Designing a minibinder against a bacterial MoaD family protein

The binder covers a surface of this bacterial MoaD family protein that runs from a histidine-bearing helical turn near the N terminus, across a largely nonpolar sheet, to an acidic loop and a short helix. The target's C-terminal tail lies alongside. All structures and binding outcomes described here are computed predictions, which only experiments could confirm.

Target sequence: MSIKVRIPHTLRRLTGEQEVIELNAATVADAVDAMHARYNGIRERIMDKTGHIRGSVLVFVNEEDIRFLQNESTPLKDGDEISIVPAYAGG

Starting binder, 87 residues: MSEERKFLLELAEELKEVPDEELIRFFRLLARSFRREYRRNKNDPKKREEVLDIAFEELGRILYAVKNSSSYEELKKLFLKFIEEMR

The two are predicted to dock like this:
Amino acid sequence: MSIKVRIPHTLRRLTGEQEVIELNAATVADAVDAMHARYNGIRERIMDKTGHIRGSVLVFVNEEDIRFLQNESTPLKDGDEISIVPAYAGG
Amino acid sequence: MSEERKFLLELAEELKEVPDEELIRFFRLLARSFRREYRRNKNDPKKREEVLDIAFEELGRILYAVKNSSSYEELKKLFLKFIEEMR
Repeated sequence: MSIKVRIPHTLRRLTGEQEVIELNAATVADAVDAMHARYNGIRERIMDKTGHIRGSVLVFVNEEDIRFLQNESTPLKDGDEISIVPAYAGG
Repeated sequence: MSEERKFLLELAEELKEVPDEELIRFFRLLARSFRREYRRNKNDPKKREEVLDIAFEELGRILYAVKNSSSYEELKKLFLKFIEEMR
């Protein structure tokens, strides 16, 4: 699935200042894997050691918070947009 | 200093570096996601209450953290719109 990822300001030095990147992934977890393969260190900013999204981070698929979907296993379709947002209030 | 106050001060510090456009976009995304979940659960009053509790906590924390920034008035408008849409 060809998808877009919108990178927050706080992570842009890891992506060469790119705000939006394109990659192929079947799930949110796969998207993070694909990002990490391209941008060293980005997984650790998004996920904890157990493979879950960090409590300090929110992730949206097409403006829907994945906490209301299938979390890391949320399936992606062609043209989907992932937004990664720092969320220090998410608990 | 309480844990809540410490958390809010850290949040305010982190959000200072976020461009106004990105902060407004983030707030809008979060509010719309909560509104969508609230409407999805119209037949589950307990779940609706949980969604609203989380929404007010998270949106309120962001709004409080940026109360002295240039984006505050726009975020306040978005928050009030969110409240109106939950009626």

Binder helix 2 lies across the sheet, with F26, L29 and L30 covering target L58, F60 and V85. At one end, binder E22 meets target H9 and R12; at the other, binder R36 and R40 pair with target E64. Helix 1 touches the tail, and helix 3 reaches target R67. Each trial makes substitutions in the parent, the best binder so far, and is compared with it.

Trial 1 introduces F7Y/S33T/R36K, and the modelled interaction gets weaker. In helix 1, Y7 only grazes the target tail, where phenylalanine packed against Y88 and A89. In helix 2, T33 gains contact with target F68 but loses the hydrogen bond to the D65 backbone. K36 keeps the salt bridge to target E64 without arginine's bond to the E63 backbone. Any of these losses could contribute.

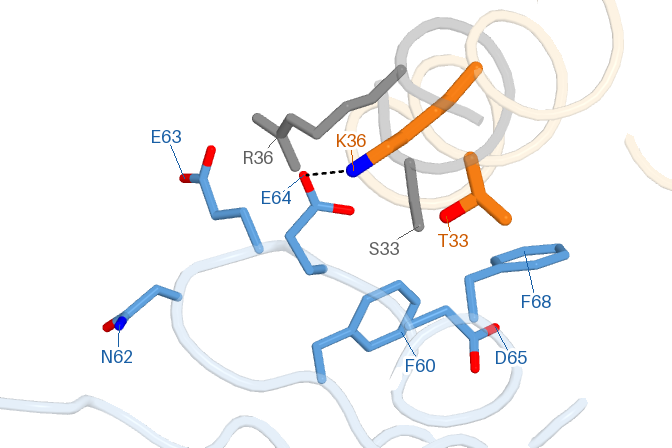
S33T and R36K near target E63, E64, D65 and F68, with old side chains gray, new ones orange and target residues blue. These views use one predicted model apiece and draw its polar contacts as dashes; the description keeps to bonds found in a majority of the models.

Trial 2, F26I/L29I/R61Y, also weakens the modelled interaction. In the parent, F26 packs against target L58, V85 and A87, L29 against F60 and E63, and R61 of helix 3 just brushes A89. Two β-branched residues may fit the sheet differently, but the variant has no reliable pose in which to check.

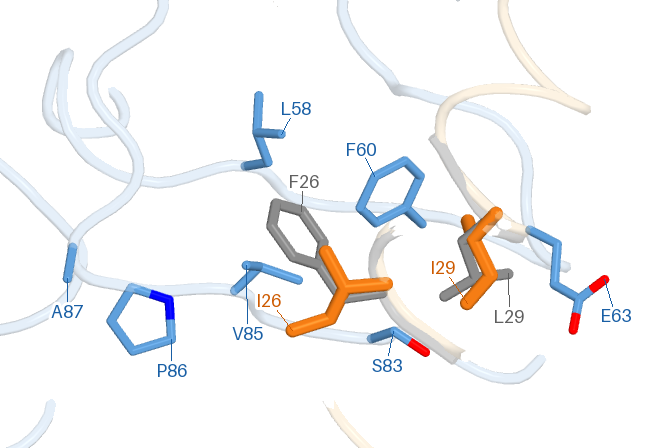
F26I and L29I beside target L58, F60, E63 and V85.

With E14F/L29I/K67A in trial 3, the modelled interaction becomes much weaker, and the binder's placement is uncertain. Only L29 was well engaged, on target F60 and E63. E14 in helix 1 scarcely reached target Y88, and loop residue K67 had no consistent partner. These contacts do not identify a cause.

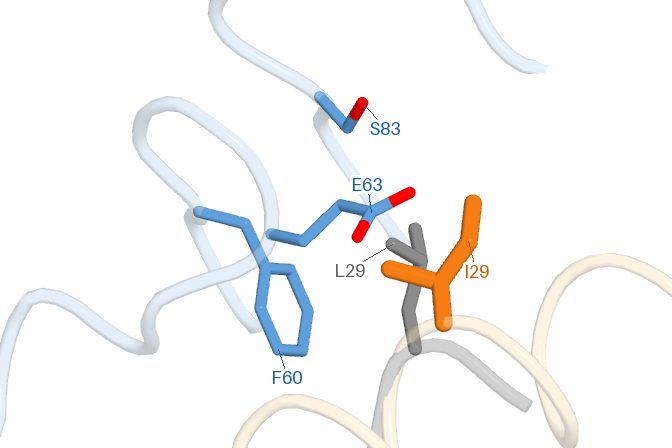
L29I beside target F60, E63 and S83.

Trial 4 tests E22V/S33K/E58Y and gives a much weaker modelled interaction, with no dependable pose. Valine cannot reproduce E22's salt bridge to target R12 or its hydrogen bond to the H9 backbone. Lysine is long for the place where S33 bonded to the target D65 backbone, and tyrosine lacks the charge that paired E58 with target R67. Losing these polar links together is a plausible explanation.

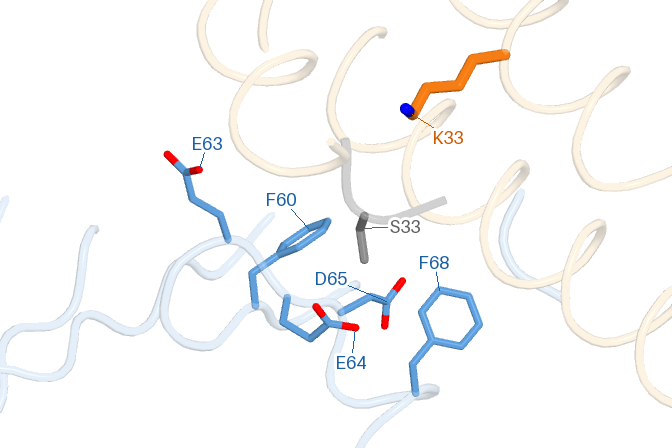
S33K near target F60, E64 and D65, with the variant superimposed on the parent's pose.

In trial 5, R25A/R40V sharply weakens the modelled interaction and leaves the pose unresolved. Both positions lie in helix 2. R25 paired with target E81 and hydrogen-bonded to S83, despite sitting near the positive target R6, while R40 paired with target E64. Small nonpolar side chains can replace neither salt bridge.

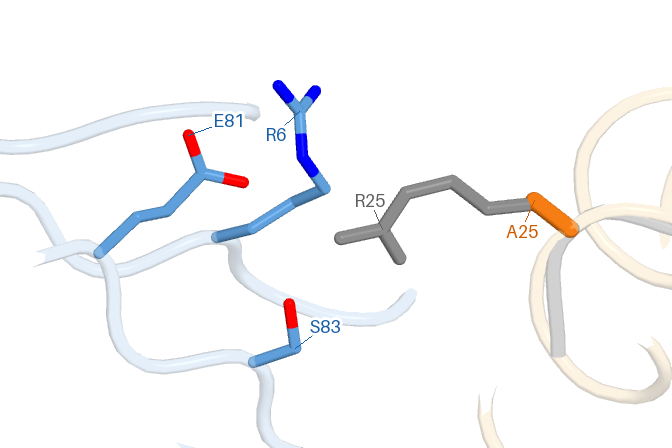
R25A near target R6, E81 and S83, with the variant overlaid on the parent's pose.

Trial 6 combines L29I/L30Q/I54M, and the modelled interaction gets much stronger. I29 and Q30 keep their predecessors' partners, target F60 and E63 for the first and L58 and F60 for the second. In helix 3, M54 reaches target F68, with which isoleucine made no lasting contact. Helix 1 gains packing on target T10, P86 and A87, although some contacts disappear, including binder R32's salt bridge to target E63. Methionine's flexible reach may help, but the gain belongs to the set, which becomes the parent. Evidently I29 can be accommodated, despite trials 2 and 3.

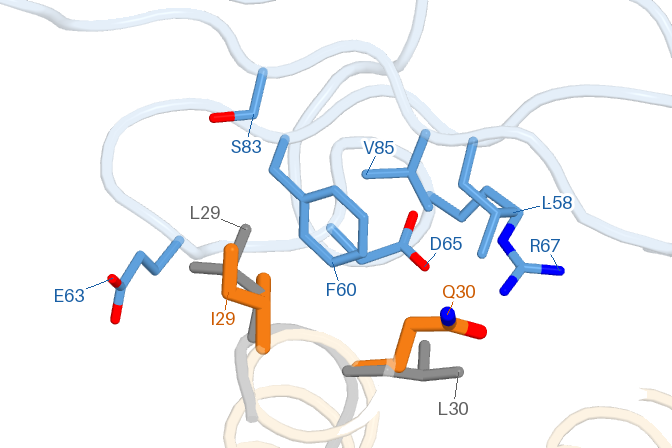
L29I and L30Q beside target L58, F60 and E63.

K6R/F26H follows in trial 7 and strengthens the modelled interaction. Position 6, in helix 1, has no regular target contact before or after. H26 keeps a flat ring against target P8 and V85, but contact with P86 is lost both here and at binder L15. The contacts do not explain the improvement. Both substitutions carry forward.

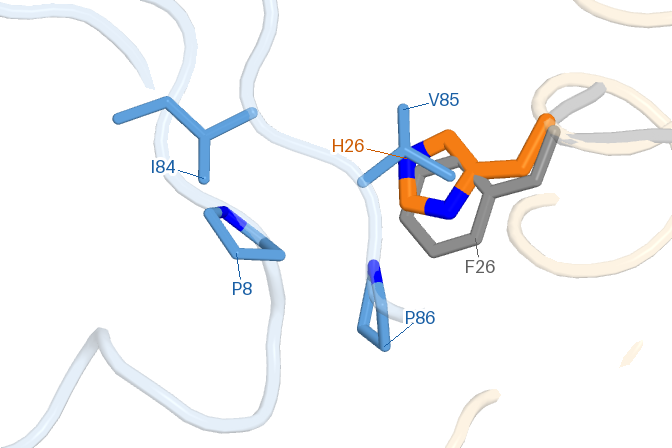
F26H beside target P8, V85 and P86.

Trial 8 makes V18K/I29V, and the modelled interaction is much weaker. Loop residue V18 lightly touched target H9 and T10, whereas lysine finds no steady partner. V29 still meets target F60 and E63, with one carbon fewer to fill the space. Binder F7, L11 and E17 lose contacts with target Y88, A87 and H9, respectively, suggesting a disturbance that extends along helix 1.

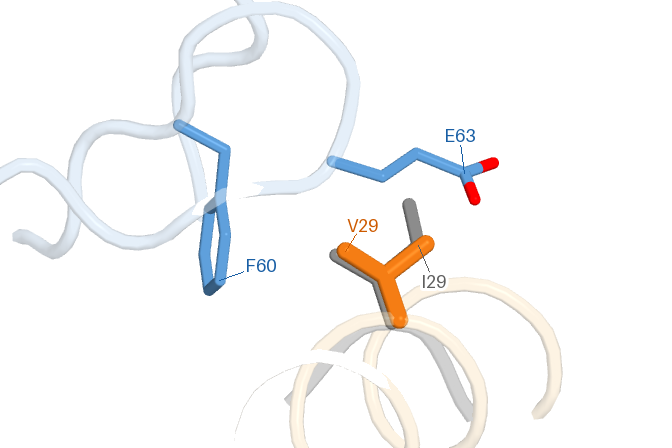
I29V beside target F60 and E63.

The single substitution F34Y in trial 9 makes the modelled interaction stronger. This helix 2 ring packs against target F68 with or without its hydroxyl, which shows no hydrogen bond of its own to the target. The gains lie elsewhere: binder L15 regains target P86, M54 reaches target R67, and R61 bonds to the target G90 backbone. Tyrosine may therefore act by adjusting how the helices sit. This variant is the new parent.

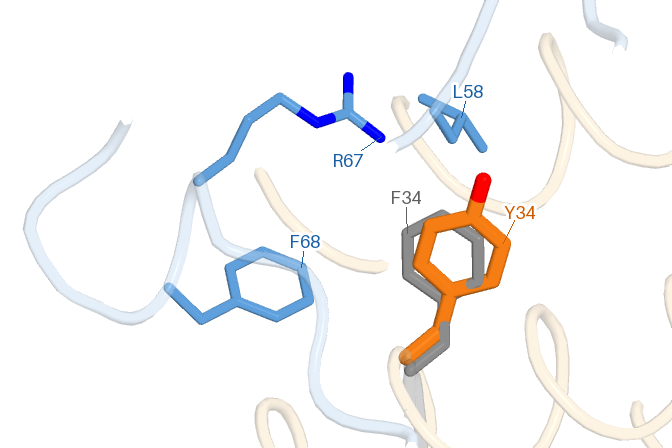
F34Y beside target L58, R67 and F68.

In trial 10, E22M/M54E leaves the modelled interaction far weaker, without a trustworthy pose. M22 lacks the carboxylate that engaged target R12 and the H9 backbone. E54 puts a charge where methionine packed against target R67 and F68. Either exchange could be costly, and the nearby arginine is not enough to rescue the pair.

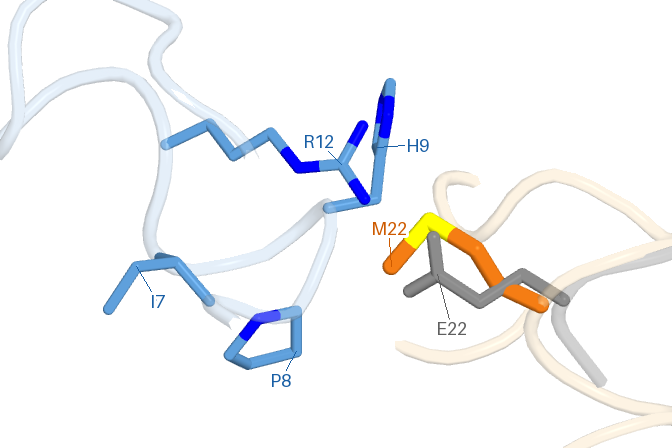
E22M near target P8, H9 and R12, with the variant placed on the parent's pose.

Trial 11, Q30H/R61K, greatly weakens the modelled interaction. H30 still packs against target L58 and F60, but K61 barely reaches the tail at A89. Arginine had packed against target Y88 and bonded to the backbone of Y88 and G90, a bridge that suits its broad guanidinium group. Helix 1 also loses packing on target A87 and Y88, so a looser hold on the tail is a likely contributor.

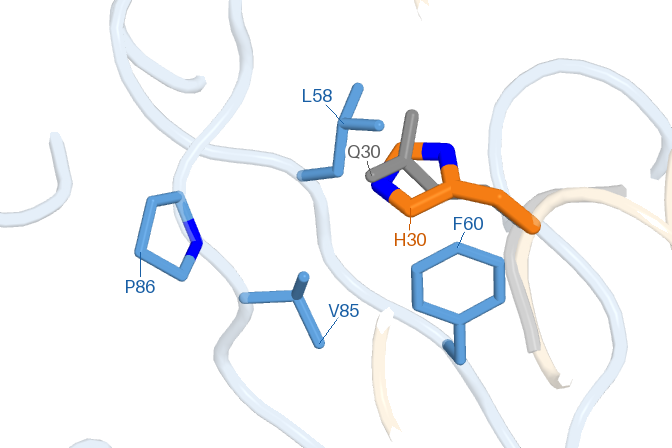
Q30H beside target L58, F60, V85 and P86.

A much weaker modelled interaction also results from E17V/E22D in trial 12. At the end of helix 1, V17 preserves the hydrogen bond to target H9, which uses the binder's backbone. D22 keeps the salt bridge to target R12, but loses the packing and hydrogen bond at H9 and lies near the negative target E19. Contacts with the tail also shift. Glutamate's length thus appears to matter as well as its charge.

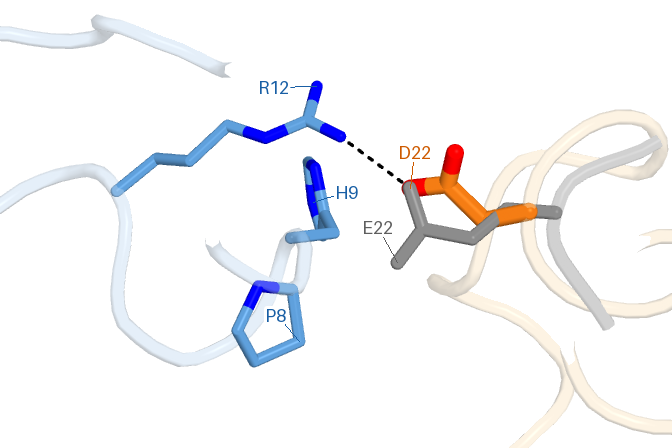
E22D beside target P8, H9 and R12.

Trial 13 introduces L11Y/I29E, and the modelled interaction weakens greatly, with no credible pose. Tyrosine adds bulk where L11 of helix 1 rested on target A87. Glutamate brings a negative charge against target F60 and the acidic E63, a setting that probably suits isoleucine better.

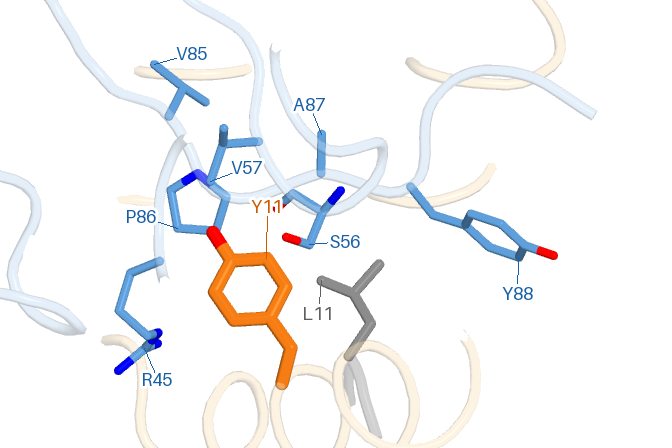
L11Y near target P86, A87 and Y88, with the variant aligned to the parent's pose.

With L11Y/H26R/E37A in trial 14, the modelled interaction is again far weaker. Y11 keeps contact with target A87. R26 retains target V85 and adds packing and a backbone hydrogen bond at P86. In helix 2, A37 still touches target F68 and removes a like charge near E64. These apparent benefits come with losses in helix 1, where E4 and L8 leave target Y88 and E14 loses its salt bridge to target R45. New local contacts need not improve the whole interface.

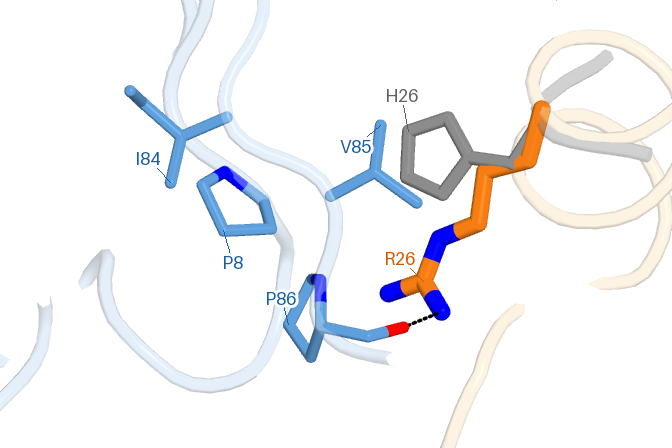
H26R beside target P8, V85 and P86.

Trial 15 tests R36K/E37D/E58Q, which makes the modelled interaction much weaker. K36 loses arginine's links to target E63 and E64, while D37 remains against target F68. Q58 packs along the target tail and bonds to the backbone of Y88 and A89, but gives up the R67 salt bridge and the G90 bond. Helix 1 rearranges on the tail too. The lost charge pairs may outweigh the new contacts.

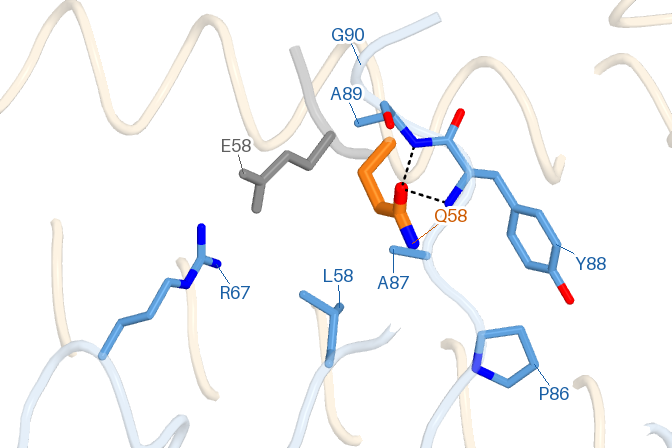
E58Q beside target R67 and tail residues A87 to G90.

In trial 16, F7Y alone weakens the modelled interaction. The ring still packs against target Y88, but binder E58 loses its hydrogen bond to the target G90 backbone. The added hydroxyl may nudge the tail out of position, consistent with the looser tail contact in trial 1.

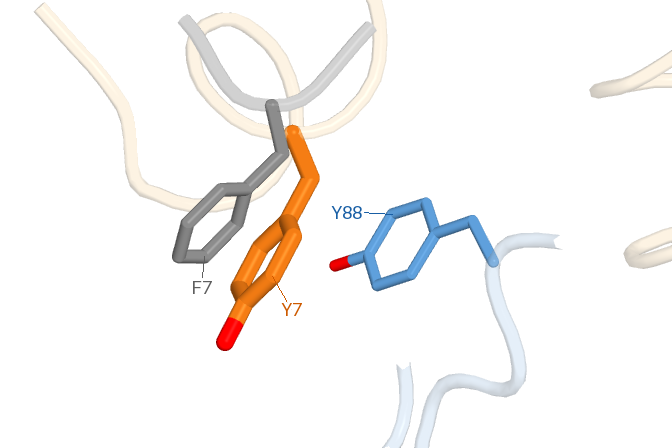
F7Y beside target Y88.

The best design is therefore that of trial 9, carrying K6R/F26H/L29I/L30Q/F34Y/I54M. Its interface is confidently predicted, and its modelled interaction is much stronger than that of the starting binder.

Final binder: MSEERRFLLELAEELKEVPDEELIRHFRIQARSYRREYRRNKNDPKKREEVLDMAFEELGRILYAVKNSSSYEELKKLFLKFIEEMR

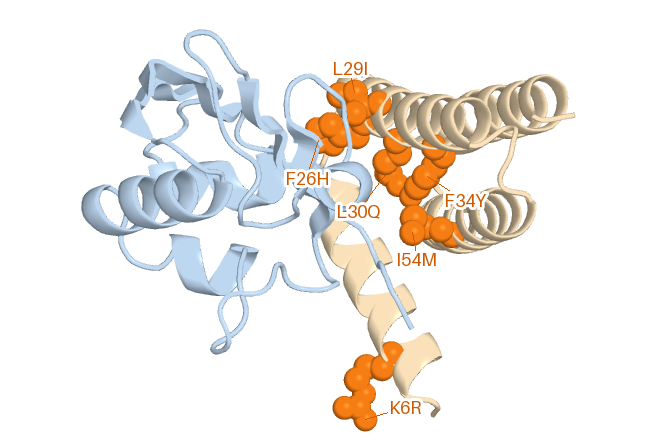
The final complex, with the target pale blue, the binder pale orange and side chains that differ from the start as orange spheres.

Against this target, the predictions favor a helix that packs across the sheet and is held by polar contacts at both ends. In the middle, they favor binder H26 on target V85, with the nonpolar I29 and the uncharged Q30 over target F60 and L58. Target F68 is covered by binder Y34 and M54. The preferred polar residues are glutamate at binder position 22 for target H9 and R12, a small serine at 33 for the D65 backbone, and arginines at 36 and 40 for the acidic E63 and E64 loop. The target tail is best served by binder F7, L8 and L11 for packing and by R61 and E58 for backbone hydrogen bonds, with E58 also pairing with target R67.

The predictions disfavor tyrosine at binder position 7, whereas they favor it at 34, and these are the only preferences isolated by single substitutions. More tentatively, they argue against shortening or neutralizing E22, replacing R36 or R61 with lysine, placing an acid at 29 or 54, and enlarging L11, particularly when a change costs helix 1 its packing on the target tail.